Our target is an L,D-transpeptidase catalytic domain-containing protein from Alphaproteobacteria. The site is mostly loops, with short stretches of helix and strand, and facing it is a 93-residue helical minibinder.

The target sequence: MVPDVRRRGIVVNLAELRLYYFPRKGPPETHAIGIGRDGVETPRGKTKIVRKRKNPTWYPTAATRRDNPGLPKVVPPGPDNPLGTRALYLGWPTYLIHGTSKPYGVGRRVSRGCIRLYPEQIEALYDKVPIGTPVTVLDQTIKAGWHEGELYLEAHPDMDQLEELEATYRMTLKPPPPVHDYIREKAGEAADRIDWDFVDAELVARRGYPVRITRPAGARRLALREPLAAVAPGVKPASPFDLY

The starting binder: MSALEKIKRKFLRKVEKELRRALRESSSESERSFARSLLEVVEEMKKAKSESQFKYYFGLLRRGYPGLPPEFRYKVWEYMLEFAKEVQEEESR

Every structure and binding outcome here comes from prediction rather than measurement. Each design makes swaps in the best binder so far, which we call the parent.

## Design 1

Putting glutamate in place of Ser30 and tyrosine in place of Pro66 should make binding much weaker. In the parent, Ser30 grazes the target's Glu120 and Pro66 rests on its Leu17. The variant has no reliable pose to explain the loss.

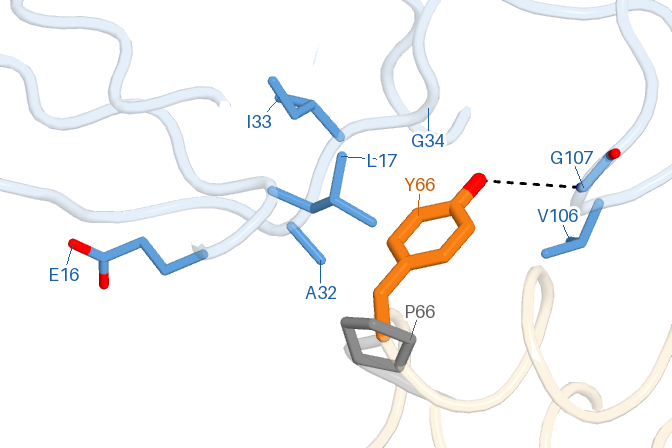
Tyrosine in place of Pro66 near target Glu16 and Leu17, with the old side chain gray, the new one orange and target residues blue. These views use one predicted model apiece and draw its polar contacts as dashes; some don't hold up in repeat predictions, and the text doesn't count them.

## Design 2

We take the same two swaps plus glutamate in place of Ser37, and predicted binding is judged better. Ser37 hardly reached the target; Glu37 lies against its Lys102, Tyr104 and Val106, hydrogen-bonding to Tyr118 and the backbone of Tyr104 and Gly105. Binder Glu30 bonds to the target's Ala32 backbone, and Tyr66 extends to its Glu16 and His156.

Only Glu37 separates this from design 1, so it makes the difference in this combination, perhaps by anchoring helix 2. This becomes the parent.

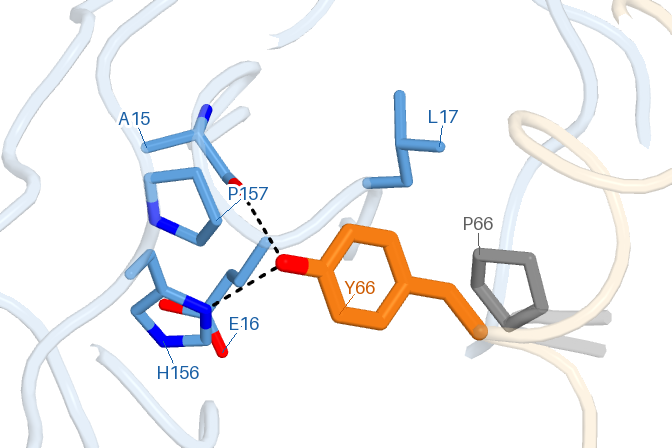
Tyrosine in place of Pro66, with target Glu16, Leu17 and His156.

## Design 3

Arginine in place of Glu29, serine in place of Arg73 and valine in place of Trp77 make predicted binding far weaker, with no dependable pose. The first two positions only brushed the target, but Trp77 covered its Pro157, Leu162, Leu165 and Met171. Valine is probably too small for that hydrophobic patch.

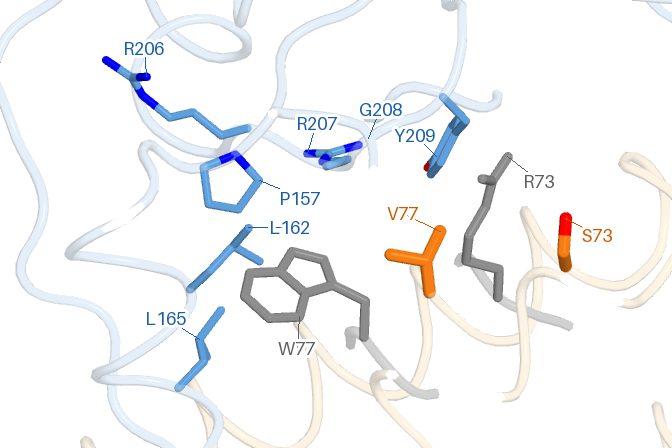
Valine in place of Trp77 and serine in place of Arg73, near target Pro157, Leu165 and Gly208.

## Design 4

With glutamine in place of Glu29, leucine in place of Pro70 and valine in place of Phe83, we expect a much worse binder than the parent. No convincing pose emerges. Phe83 leaned on the target's Tyr169, while Pro70, without lasting contacts, may have shaped the start of helix 4. Either loss could matter.

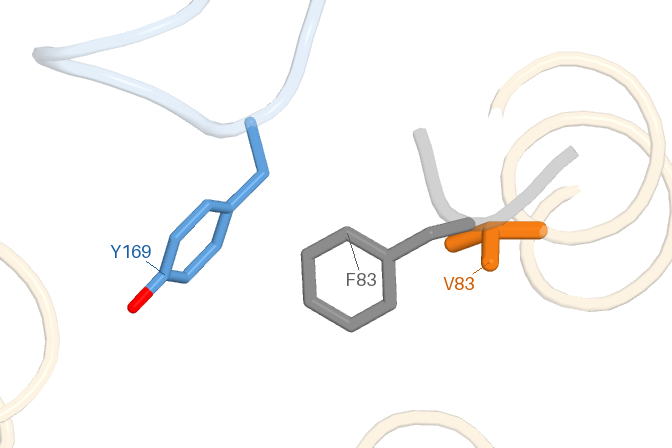
Valine in place of Phe83, overlaid on the parent's pose beside target Tyr169.

## Design 5

Against the parent, glutamine in place of Glu37 and glutamate in place of Val87 sharply lower predicted affinity. The pose is uncertain. One swap removes a charge beside the target's Lys102, and the other puts a charge where valine met its Tyr169 ring; we cannot separate them.

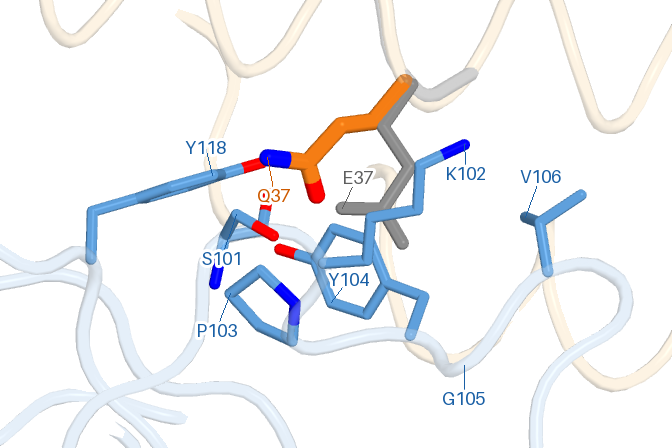
Glutamine in place of Glu37, overlaid on the parent's pose near target Lys102, Tyr104 and Tyr118.

## Design 6

Introducing valine in place of Glu40 and threonine in place of Pro70 should leave binding about the same. Glu40's salt bridge to the target's Lys102 disappears, and position 70 stays out of contact. That bridge seems dispensable, but we keep the parent.

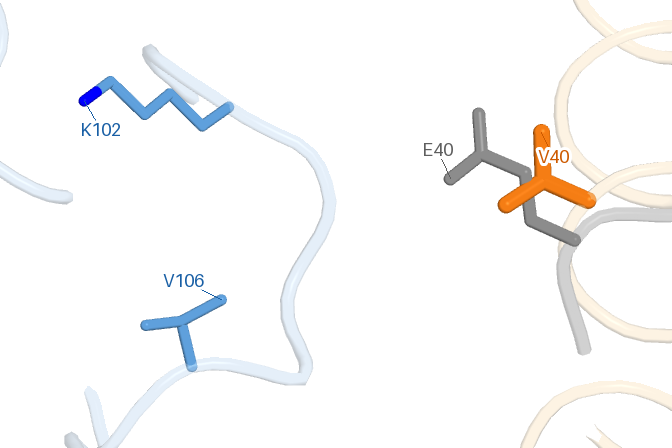
Valine in place of Glu40, with target Lys102 and Val106.

## Design 7

Next come methionine in place of Phe34, proline in place of Tyr66 and arginine in place of Trp77. Modelled binding is far worse, with no trustworthy pose. Three aromatic contacts go at once, including Phe34's with the target's Ala32, Tyr104 and Tyr118. Arginine also brings charge to the tryptophan's hydrophobic patch, probably a poor match.

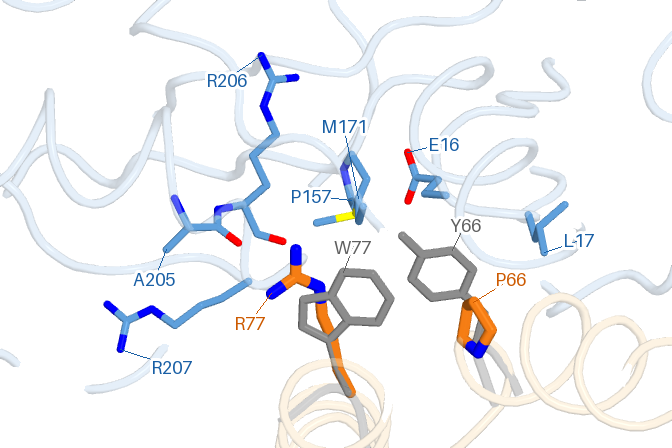
Proline in place of Tyr66 and arginine in place of Trp77, overlaid on the parent's pose near target Leu17, Pro157 and Met171.

## Design 8

Methionine in place of Ser33 and alanine in place of Leu60 make predicted binding stronger. Met33 keeps serine's packing and backbone hydrogen bond with the target's Tyr118, and may cover the ring better. Ala60 gives up the target's Val106, while binder Arg63 gains contacts with its Ile35 and Gly36, perhaps because the helix can settle closer. Both swaps carry forward.

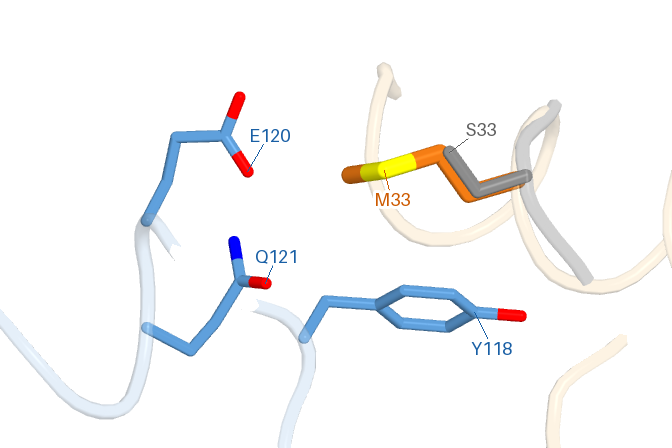
Methionine in place of Ser33, with target Tyr118, Glu120 and Gln121.

## Design 9

With leucine in place of Glu51, tyrosine in place of Phe54 and alanine in place of Val87, the model gives a far poorer binder. It finds no reliable pose. All three original residues touched the target's Tyr169, Glu51 with a hydrogen bond, so the swaps plausibly spoil the cradle around that ring.

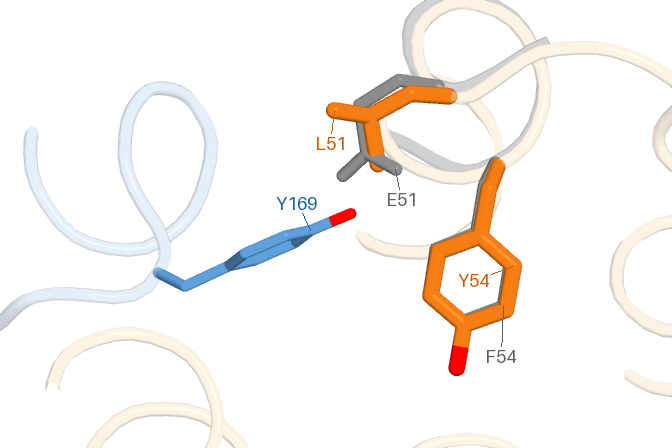
Leucine in place of Glu51 and tyrosine in place of Phe54, overlaid on the parent's pose at target Tyr169.

## Design 10

Relative to the parent, isoleucine in place of Leu19 and serine in place of Met33 lower predicted affinity. Ser33 still touches the target's Tyr118 but loses the backbone hydrogen bond. This supports methionine, though position 19, away from the interface, could affect the fold.

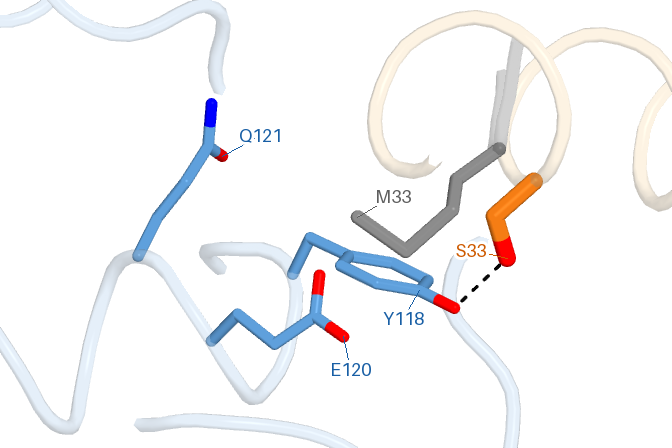
Serine in place of Met33, with target Tyr118, Glu120 and Gln121.

## Design 11

Adding arginine in place of Lys55 and glutamine in place of Tyr65 should make binding tighter. Arg55 keeps lysine's packing on the target's Ala167 and Tyr169 but loses its hydrogen bond to the Ala167 backbone. Position 65 has no lasting contact before or after. The contacts do not explain the gain, but this is our new parent.

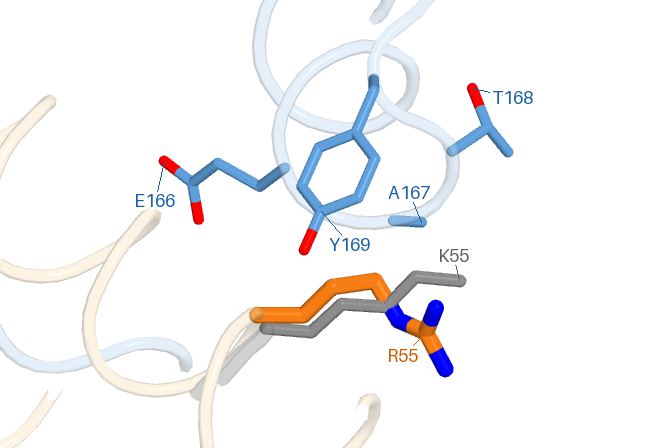
Arginine in place of Lys55, with target Ala167 and Tyr169.

## Design 12

We try lysine in place of Arg55 and phenylalanine in place of Tyr66, and predicted binding comes out roughly equivalent. Lys55 recovers its bond to the target's Ala167. Phe66 loses the hydrogen bond to target His156 but keeps the packing, suggesting that the ring matters more than the hydroxyl. The parent stays.

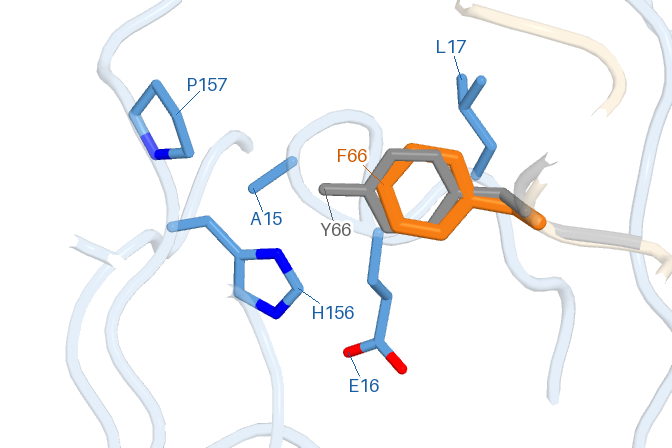
Phenylalanine in place of Tyr66, with target Glu16, Leu17 and His156.

## Design 13

Tyrosine in place of Phe34, asparagine in place of Arg73 and glutamine in place of Tyr74 make modelled binding much weaker. The binder shifts. Tyr34 keeps only the target's Tyr118, Asn73 loses arginine's bond to its Gly208 backbone, and Gln74 trades its Arg207 for Lys236. Binder Glu30 also lets go of the target's His31 and Ala32.

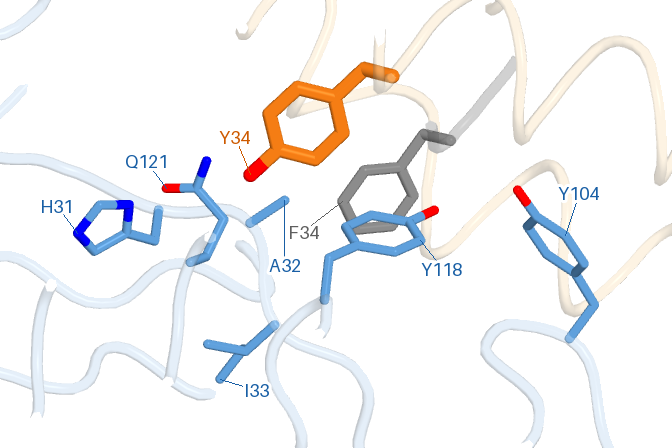
Tyrosine in place of Phe34, with target Ala32, Tyr104 and Tyr118.

## Design 14

With methionine in place of Phe34, aspartate in place of Glu44 and leucine in place of Arg73, we expect a far worse binder. The pose moves, and all three positions lose their contacts, including Glu44's with the target's Val106. Binder Glu30 again loses its hydrogen bonds.

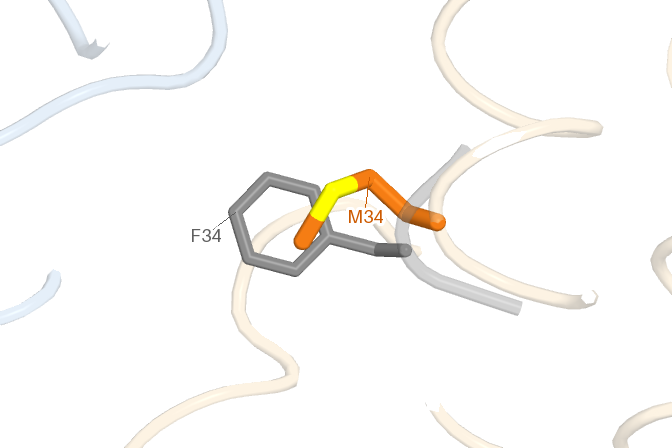
Methionine in place of Phe34, with the parent overlaid on the new pose and no target residue near enough to draw.

## Design 15

Compared with the parent, tyrosine in place of Phe34 and glutamate in place of Gly64 greatly reduce predicted affinity. In a shifted pose, Tyr34 leaves the target's Ala32 and Tyr104 for Pro103. Glu64 forms a salt bridge with target Arg116 but loses glycine's backbone bond to Tyr104. Every design replacing Phe34 has fared badly, suggesting a snug fit, though none changes it alone.

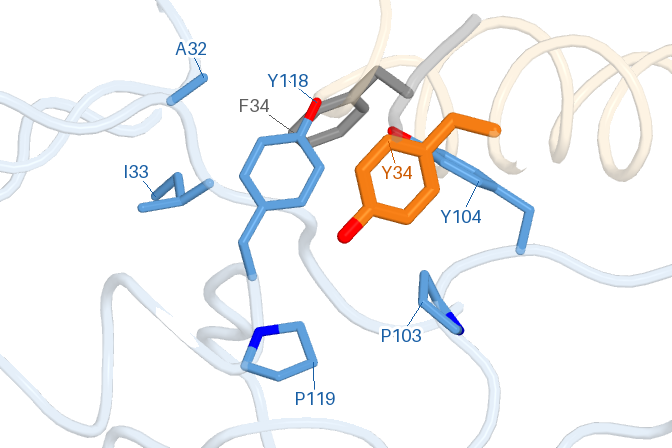
Tyrosine in place of Phe34, with target Pro103, Tyr104 and Tyr118.

## Design 16

Using aspartate in place of Glu30 and leucine in place of Arg55 should weaken binding. The shorter Asp30 loses the hydrogen bonds to the target's His31 and Ala32 and sits near its Glu120, where like charges probably repel. Leu55 keeps arginine's packing, so position 30 is the likelier cause.

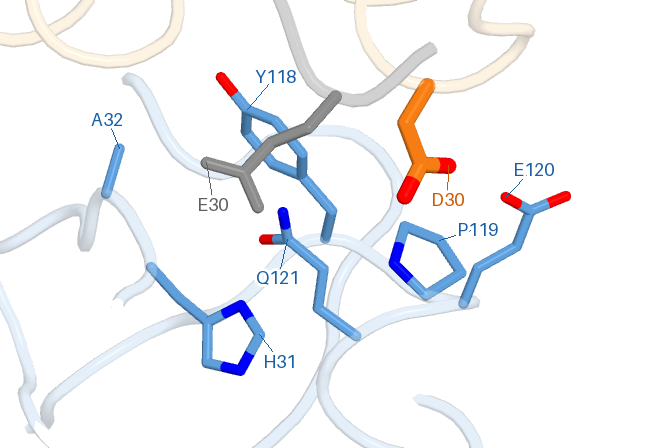
Aspartate in place of Glu30, with target His31, Ala32 and Glu120.

## Design 17

We put asparagine in place of Arg55 and phenylalanine in place of Tyr74, and predicted binding is judged far worse. There is no credible pose. Asparagine may be too short to lie along the target's Ala167 and Tyr169, or the hydroxyl of Tyr74 may matter beside its Arg207 and Tyr209.

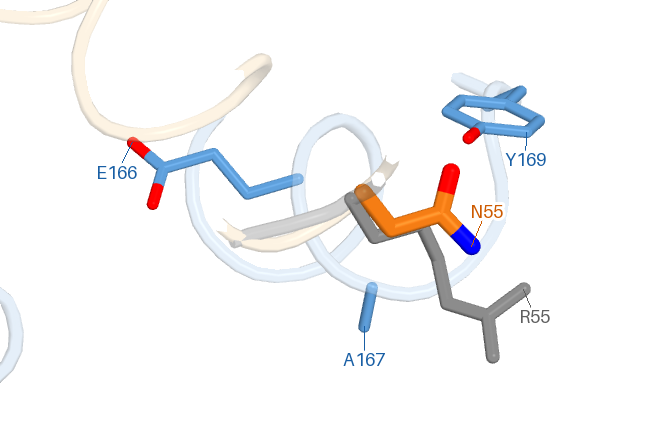
Asparagine in place of Arg55, overlaid on the parent's pose near target Ala167 and Tyr169.

## What the target wants

The best binder is design 11, carrying Glu30, Met33, Glu37, Arg55, Ala60, Gln65 and Tyr66. It is predicted to bind far better than the start, with a confidently modelled interface.

Its sequence: MSALEKIKRKFLRKVEKELRRALRESSSEEERMFARELLEVVEEMKKAKSESQFRYYFGALRRGQYGLPPEFRYKVWEYMLEFAKEVQEEESR

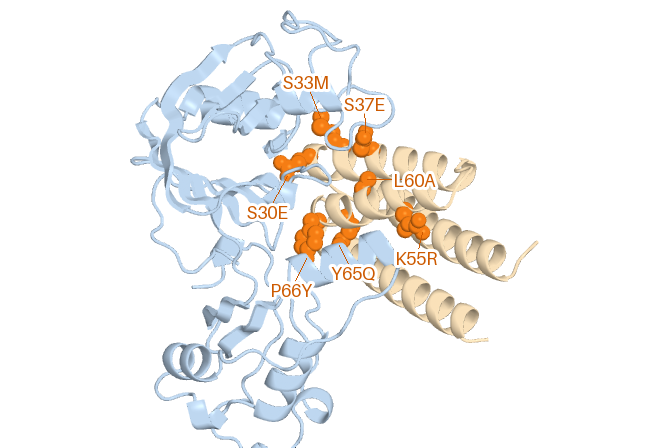
The final complex, with the target pale blue, the binder pale orange and side chains differing from the start as orange spheres.

On binder helix 2, the predictions favor glutamate at 30, reaching the target's His31 and Ala32, and at 37, beside its Lys102 and Tyr104. They favor Met33 and Phe34 against the target's Tyr118.

On helices 3 and 4, they favor surrounding the target's Tyr169 with Glu51, Phe54, Phe58, Phe83, Val87 and a long basic residue at 55. They also favor small residues at 60 and 64, an aromatic ring at 66, Arg73 and Tyr74 along the target's Arg207–Tyr209 loop, and Trp77 on its hydrophobic patch. Binder Arg62 and Arg63, never swapped, pair with the target's Glu166.

Most of this evidence comes from combined swaps, but the predictions argue against replacing Phe34 or Trp77, shortening Glu30, or disturbing the packing around the target's Tyr169.